Improving a nanobody against a HicA family toxin

The starting design is a nanobody modelled against one face of a type II toxin-antitoxin system HicA family toxin from Actinomycetota, where a helix runs through a short loop into a strand. All structures and outcomes here are computed, and none comes from an experiment. Residues are numbered sequentially along each chain, without an antibody numbering scheme.

Target: MRKDVREFIRRLDAAGLSVEATPGHYRVLRDGKPLRRPNGMPFMLPFSPDTVRWRRAAIVDLRKLGVDI

Starting design: QVQLVESGGGLVQAGGSLRLSCAASESISRFYRMGWFRQAPGPEREFVATINILFGFTYYRNSVKGRFTISRDNAKNTVYLQMNNMKPEDTAVYYCAASSSPSISDPSRWAYWGQGTQVTVSS

Modelled complex:
Amino acid sequence: MRKDVREFIRRLDAAGLSVEATPGHYRVLRDGKPLRRPNGMPFMLPFSPDTVRWRRAAIVDLRKLGVDI
Amino acid sequence: QVQLVESGGGLVQAGGSLRLSCAASESISRFYRMGWFRQAPGPEREFVATINILFGFTYYRNSVKGRFTISRDNAKNTVYLQMNNMKPEDTAVYYCAASSSPSISDPSRWAYWGQGTQVTVSS
Repeated sequence: MRKDVREFIRRLDAAGLSVEATPGHYRVLRDGKPLRRPNGMPFMLPFSPDTVRWRRAAIVDLRKLGVDI
Repeated sequence: QVQLVESGGGLVQAGGSLRLSCAASESISRFYRMGWFRQAPGPEREFVATINILFGFTYYRNSVKGRFTISRDNAKNTVYLQMNNMKPEDTAVYYCAASSSPSISDPSRWAYWGQGTQVTVSS
């Protein structure tokens, strides 16, 4: 796992969120239920993101969902 | 159903070391977290250390950071607490716990508990 993805999952874990592995991605869960982004799409983190923008976009969405990150 | 069995408790001199083990009756991969809590003479059971089973992330009470290390062995369905440089204030009954919840420090969110093992640190 890439270090930046692992570190982001650590931040989720410390904020009380969890993840489950799926082929190619981690699905983000809140209270054991799949979390959705503000646009309604499933909250997924790629194992190997091809840009650096994935983390900033994820943080923006999590803050809109009330996560203290 | 799920049983957690602690071992390794006992009497140790200040500055000494102990290693606690917690054997689970089922695969620990079914849990999101496992960890250790302790209860000294007094009212409150306090968080000591936890580990995320899937990713291995660890969290510690500030007063034990650098002295205690939590680890897991998934093949043996066991979680360990290595306690070094022990102090009299570490004296307590130590409880192994497991949870399917992502909560780190709230004991009310932990569903499975061992019976506890006494750890006593003499000065």

All three binding loops of the nanobody reach the toxin. From CDR2, F55 and F57 lie against the helix around target I9, while N52 and Y59 hydrogen-bond to target D13. From CDR1, Y32 and R33 also meet D13. From CDR3, P102 and I104 rest on target G16 and A14, respectively. Each candidate below makes one or more replacements in the binder and is compared with the best design so far.

The first candidate is F55E. The phenylalanine packs against target M1, I9, V19 and Y26, and its backbone hydrogen-bonds to R6. Predicted affinity decreases sharply, and the model cannot place the binder with confidence. A likely reason is that glutamate brings a charge into a largely nonpolar patch, giving up its surrounding water for little in return. F55 stays.

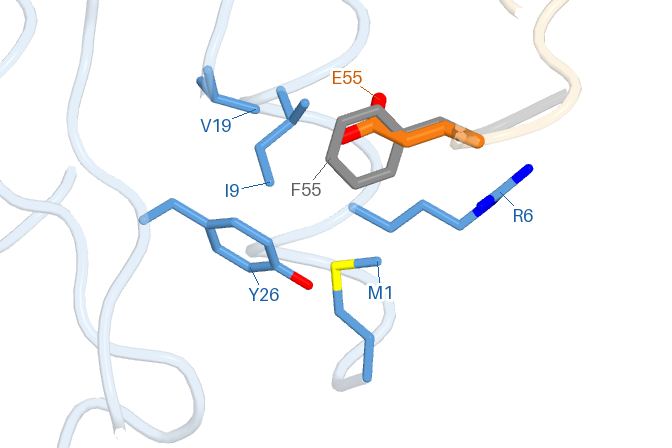
F55E laid onto the earlier design's pose near target M1, R6, I9, V19 and Y26, with the old side chain gray, the new one orange and target residues blue. Here and below, any dashes link polar atoms that lie close in one sampled model; the description keeps to bonds found in a majority of the models.

Y59F removes the hydroxyl from a tyrosine that hydrogen-bonds to target D13 and packs against D13 and A14. This candidate is predicted to bind more weakly and is set aside. No reliable pose emerges, but since the ring is retained, the lost hydrogen bond is the natural explanation.

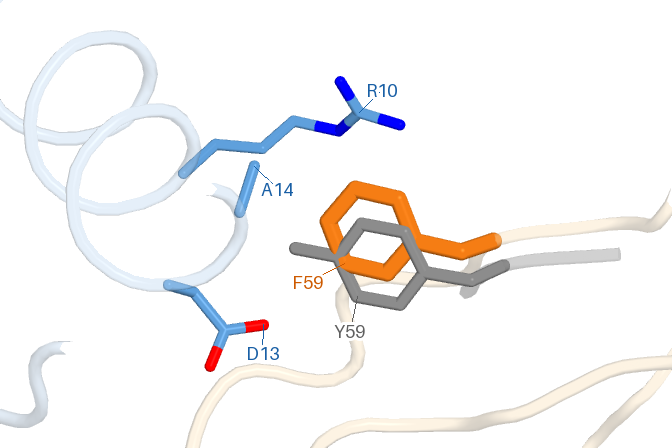
Y59F beside target R10, D13 and A14.

The next candidate combines L54Q/P102A. L54 has no lasting contact with the toxin, and P102 rests on target G16. Predicted affinity increases, making this the best design so far. Q54 just grazes V19, while A102 lies against both G16 and L17. Alanine may let CDR3 settle more easily than rigid proline does, and glutamine may suit a mostly exposed position better than leucine. Either could account for the gain, and both are carried forward.

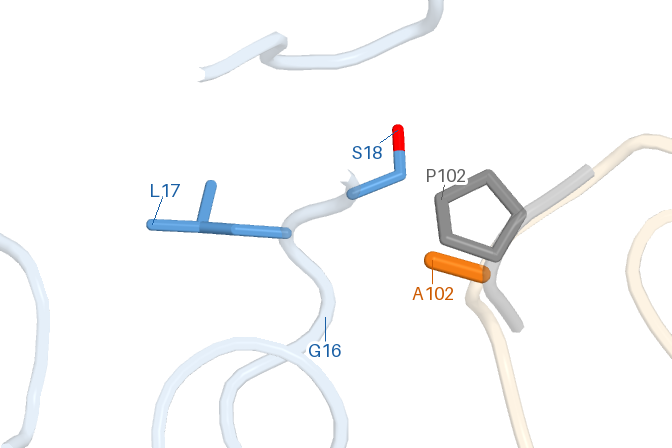
P102A next to target G16, L17 and S18.

F57D replaces a ring that lies along the target helix, touching R6, I9, R10 and D13. The candidate is predicted to bind much more weakly, with no dependable pose, and is dropped. Two nearby arginines might seem to invite an acid, but aspartate is too short to cover the same surface and probably repels D13.

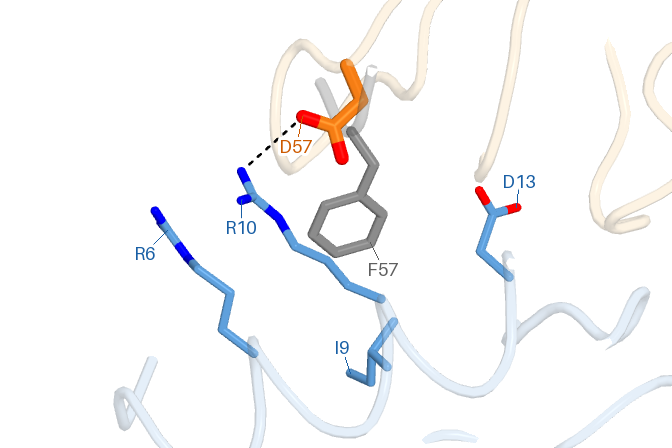
F57D against target R6, I9, R10 and D13.

F57Y keeps the ring that makes those helix contacts and adds a hydroxyl. Predicted affinity falls steeply, and the binder's position becomes uncertain. The original contacts do not explain so large an effect, though the ring's tip may have no room or no partner for a polar group. Phenylalanine is retained.

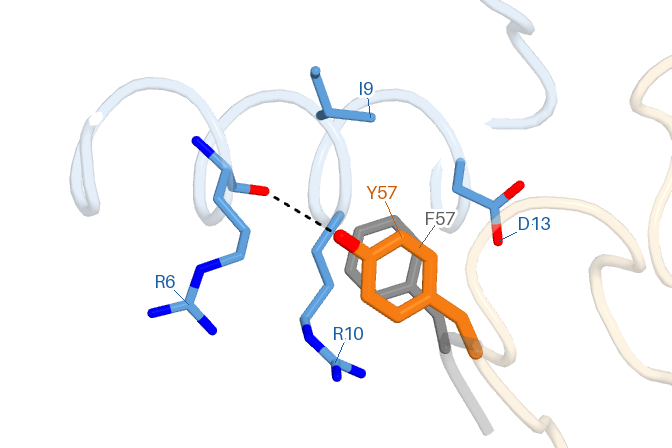
F57Y against target R6, I9, R10 and D13.

F57R puts a long, positive side chain in place of the same ring, within reach of target D13. A large decrease in predicted affinity follows, again without a trustworthy pose, so the replacement is discarded. Repulsion from R6 and R10 may contribute. Yet acid, base and hydroxylated ring all fare poorly, which points more broadly to a need for a close, nonpolar fit.

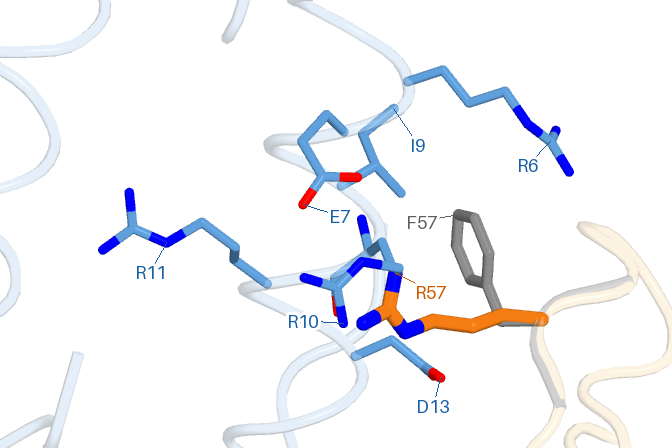
F57R laid onto the earlier design's pose, among target R6, E7, I9, R10, R11 and D13.

F55M/I104G alters two hydrophobic contacts. In the best design so far, F55 covers target M1, I9 and V19, and I104 sits on A14. The pair is predicted to bind far more weakly and is not kept. The model settles on no clear arrangement. Methionine lacks the flat face of a ring, while glycine removes a side chain and may loosen CDR3, but their shares of the loss cannot be separated.

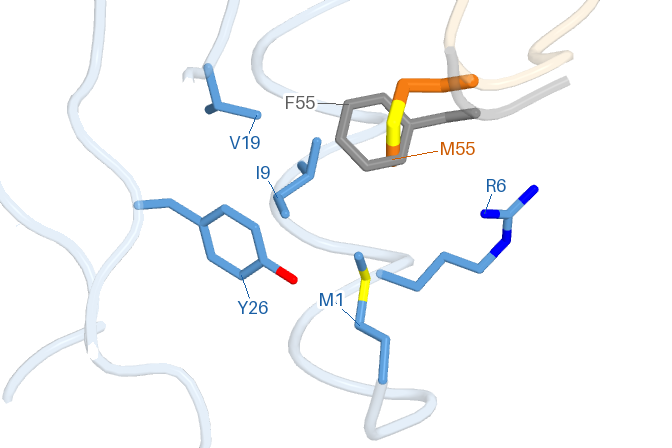
F55M near target M1, R6, I9, V19 and Y26.

Y59F returns in the combination Y59F/R109D. Y59 now hydrogen-bonds to the backbone of target A14 as well as to D13, whereas binder R109 only brushes target D31. Predicted affinity decreases greatly, no convincing pose is found, and both original residues stay. The result agrees with the earlier loss of the hydroxyl. An aspartate near D31 could add repulsion, although R109D is not tested alone.

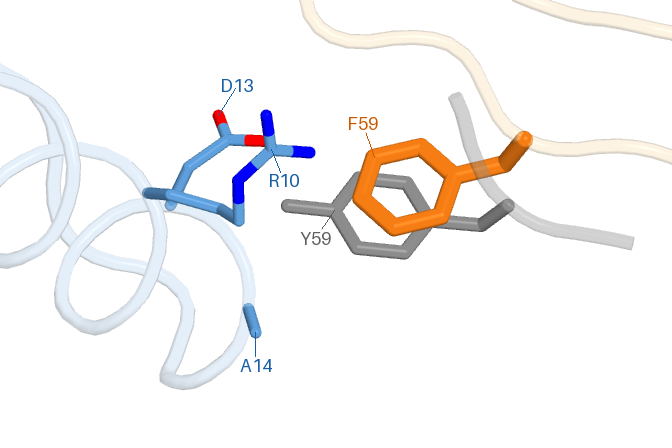
Y59F near target R10, D13 and A14.

F55L offers a smaller hydrophobic side chain to the patch formed by target M1, I9 and V19. This candidate is predicted to bind more weakly, so F55 remains. Leucine preserves the backbone hydrogen bond to R6 but loses the side-chain packing. Being nonpolar is apparently not enough: the position seems to need the reach and breadth of the ring.

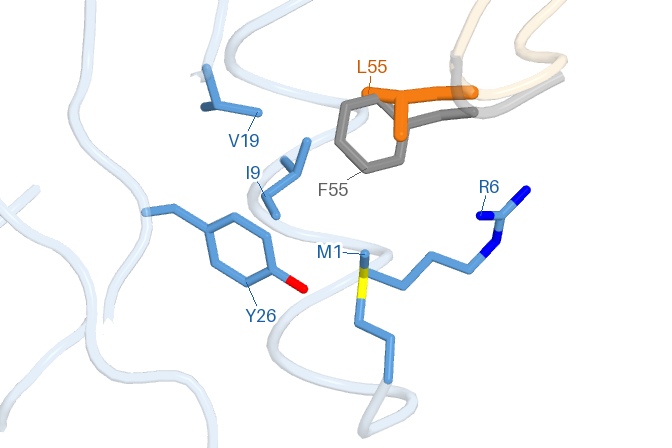
F55L near target M1, R6, I9, V19 and Y26.

Y32L/N52E changes two partners of target D13. Y32 hydrogen-bonds to D13 and to the backbone of L17, and packs against S18. N52 both hydrogen-bonds to D13 and packs against it. Predicted affinity drops heavily, leaving no credible pose, and the pair is discarded. Glutamate would put a negative charge beside D13 where there was a hydrogen-bond donor. That is a plausible cause, but the leucine may also contribute.

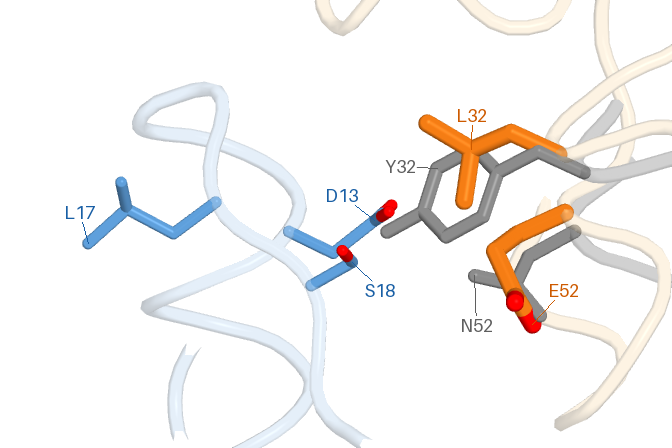
Y32L/N52E around target D13, L17 and S18.

Y32N/A111Q again exchanges the tyrosine that meets target D13, L17 and S18, this time along with an alanine that has no steady contact. The candidate is predicted to bind more tightly and becomes the best design so far. Neither N32 nor Q111 touches the toxin consistently, so the contacts do not explain the gain or show which replacement produces it. The tyrosine's interactions are evidently dispensable here, which casts more suspicion on N52E in the previous candidate.

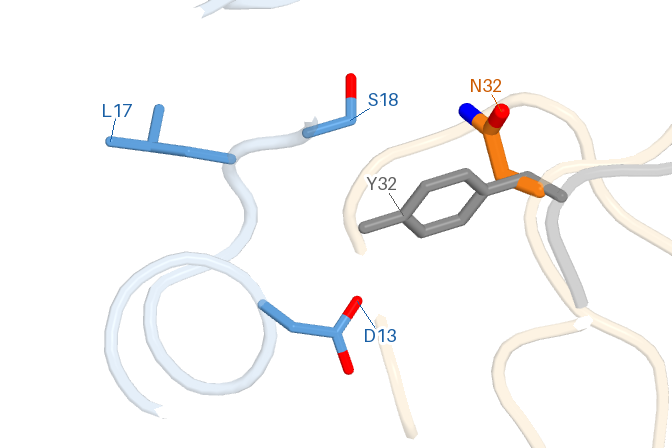
Y32N near target D13, L17 and S18.

R33K exchanges one positive side chain for another. The arginine forms a salt bridge with target D13 and a hydrogen bond to its backbone. Predicted affinity increases, and K33 joins the best design so far. Lysine keeps the salt bridge without the backbone bond. Its more compact charged group may fit better around an aspartate that N52 and Y59 also approach.

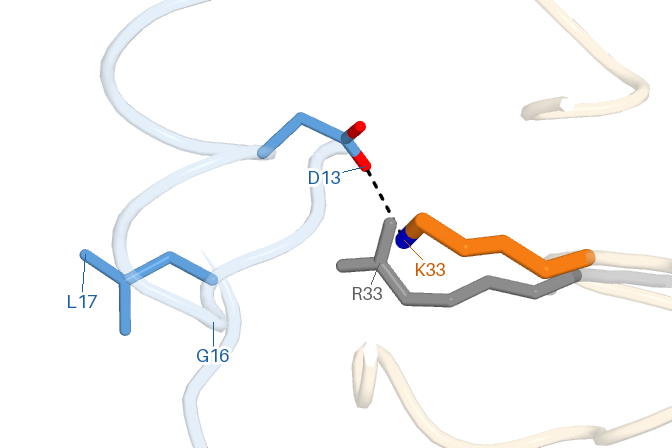
R33K beside target D13, G16 and L17.

M34V replaces a CDR1 methionine that makes no regular contact with the toxin. Predicted affinity is essentially unchanged, and M34 is kept. Valine also stays out of the interface. This position usually faces the nanobody's core, which may accept either hydrophobic residue.

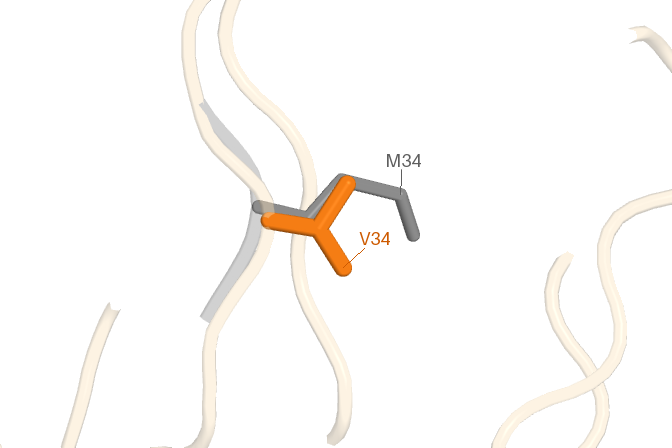
M34V, with no target residue close enough to be drawn.

In F57N/A102G, the ring on target R6, I9, R10 and D13 becomes a small amide, and the alanine on G16 loses its methyl group. The candidate is predicted to bind much more weakly and is set aside, its placement unresolved. Given the other replacements at position 57, losing the phenylalanine could be sufficient. The effect of the glycine remains unknown.

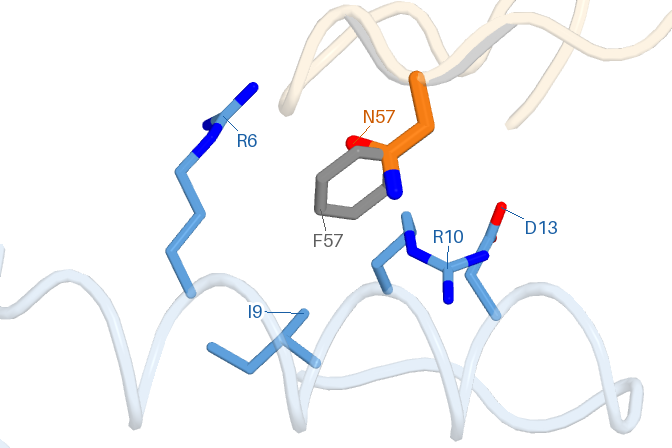
F57N laid onto the earlier design's pose, beside target R6, I9, R10 and D13.

A102V/I104N changes the CDR3 residues that rest on target G16 and A14. There is a large decrease in predicted affinity, and neither replacement is adopted. V102 still packs against G16, but N104 only skims D13 and A14. The loss of a nonpolar cover for A14 is the more visible change, although branched valine could also strain the loop.

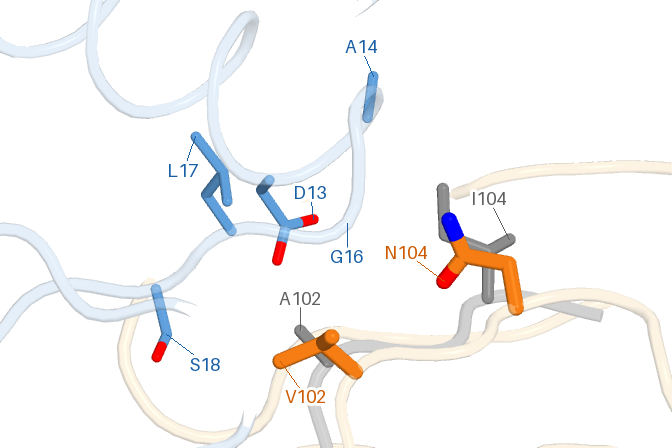
A102V/I104N facing target D13, A14, G16, L17 and S18.

Y59E/A102L replaces the tyrosine bonded to target D13 and the A14 backbone, together with the alanine on G16. Binding is predicted to be far weaker, and the candidate is dropped. E59 has no sustained contact. L102 reaches target G16, L17 and R30, but binder I104 loses its packing on A14. Glutamate probably disfavors the approach to D13, and leucine may shift CDR3. Wider contact at one position does not guarantee a better interface overall.

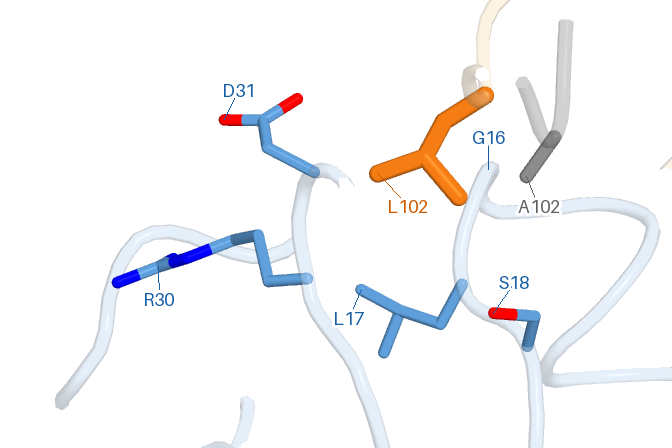
A102L near target G16, L17, S18, R30 and D31.

W110Y exchanges a CDR3 tryptophan that has no persistent contact with the toxin. The candidate is predicted to bind about as tightly as before, so W110 stays. Tyrosine makes no steady contact either, and may serve the loop's own structure equally well.

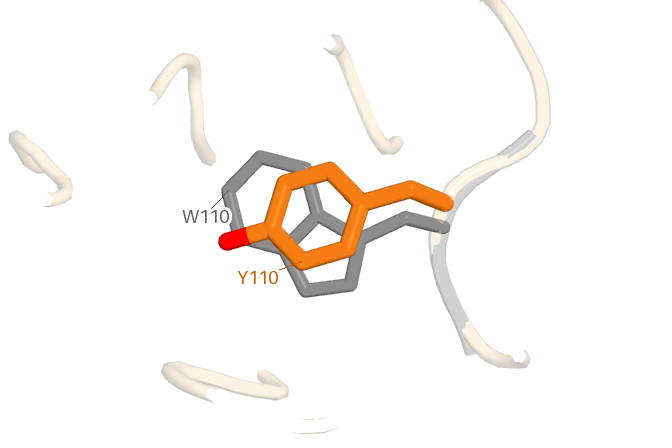
W110Y, with no target residue near enough to be shown.

The best design overall carries Y32N/R33K/L54Q/P102A/A111Q. It is predicted to bind much more tightly than the starting design, and the modelled interface is moderately confident.

Final design: QVQLVESGGGLVQAGGSLRLSCAASESISRFNKMGWFRQAPGPEREFVATINIQFGFTYYRNSVKGRFTISRDNAKNTVYLQMNNMKPEDTAVYYCAASSSASISDPSRWQYWGQGTQVTVSS

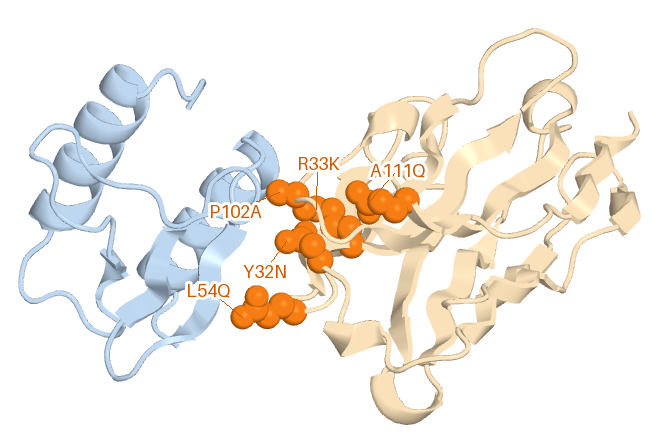
The final complex, with the target pale blue, the binder pale orange and the side chains that differ from the start shown as orange spheres.

Against this target, the predictions favor two phenylalanines beside a polar cluster around D13. Binder F55 covers the patch of target M1, I9, V19 and Y26, and F57 lies along R6, I9, R10 and D13. Smaller or more polar residues are disfavored at both positions, as is even tyrosine at 57. Target D13 is best met by a positive charge at binder position 33, with lysine preferred to arginine, and by hydrogen-bond donors at N52 and Y59. Position 32 need not touch the target.

In CDR3, the favored arrangement is a small alanine at 102 against target G16 and a hydrophobic isoleucine at 104 against A14, though the evidence for both comes from paired replacements. The predictions argue against placing acids near D13, removing the Y59 hydroxyl, or giving up the nonpolar cover over target I9 and A14.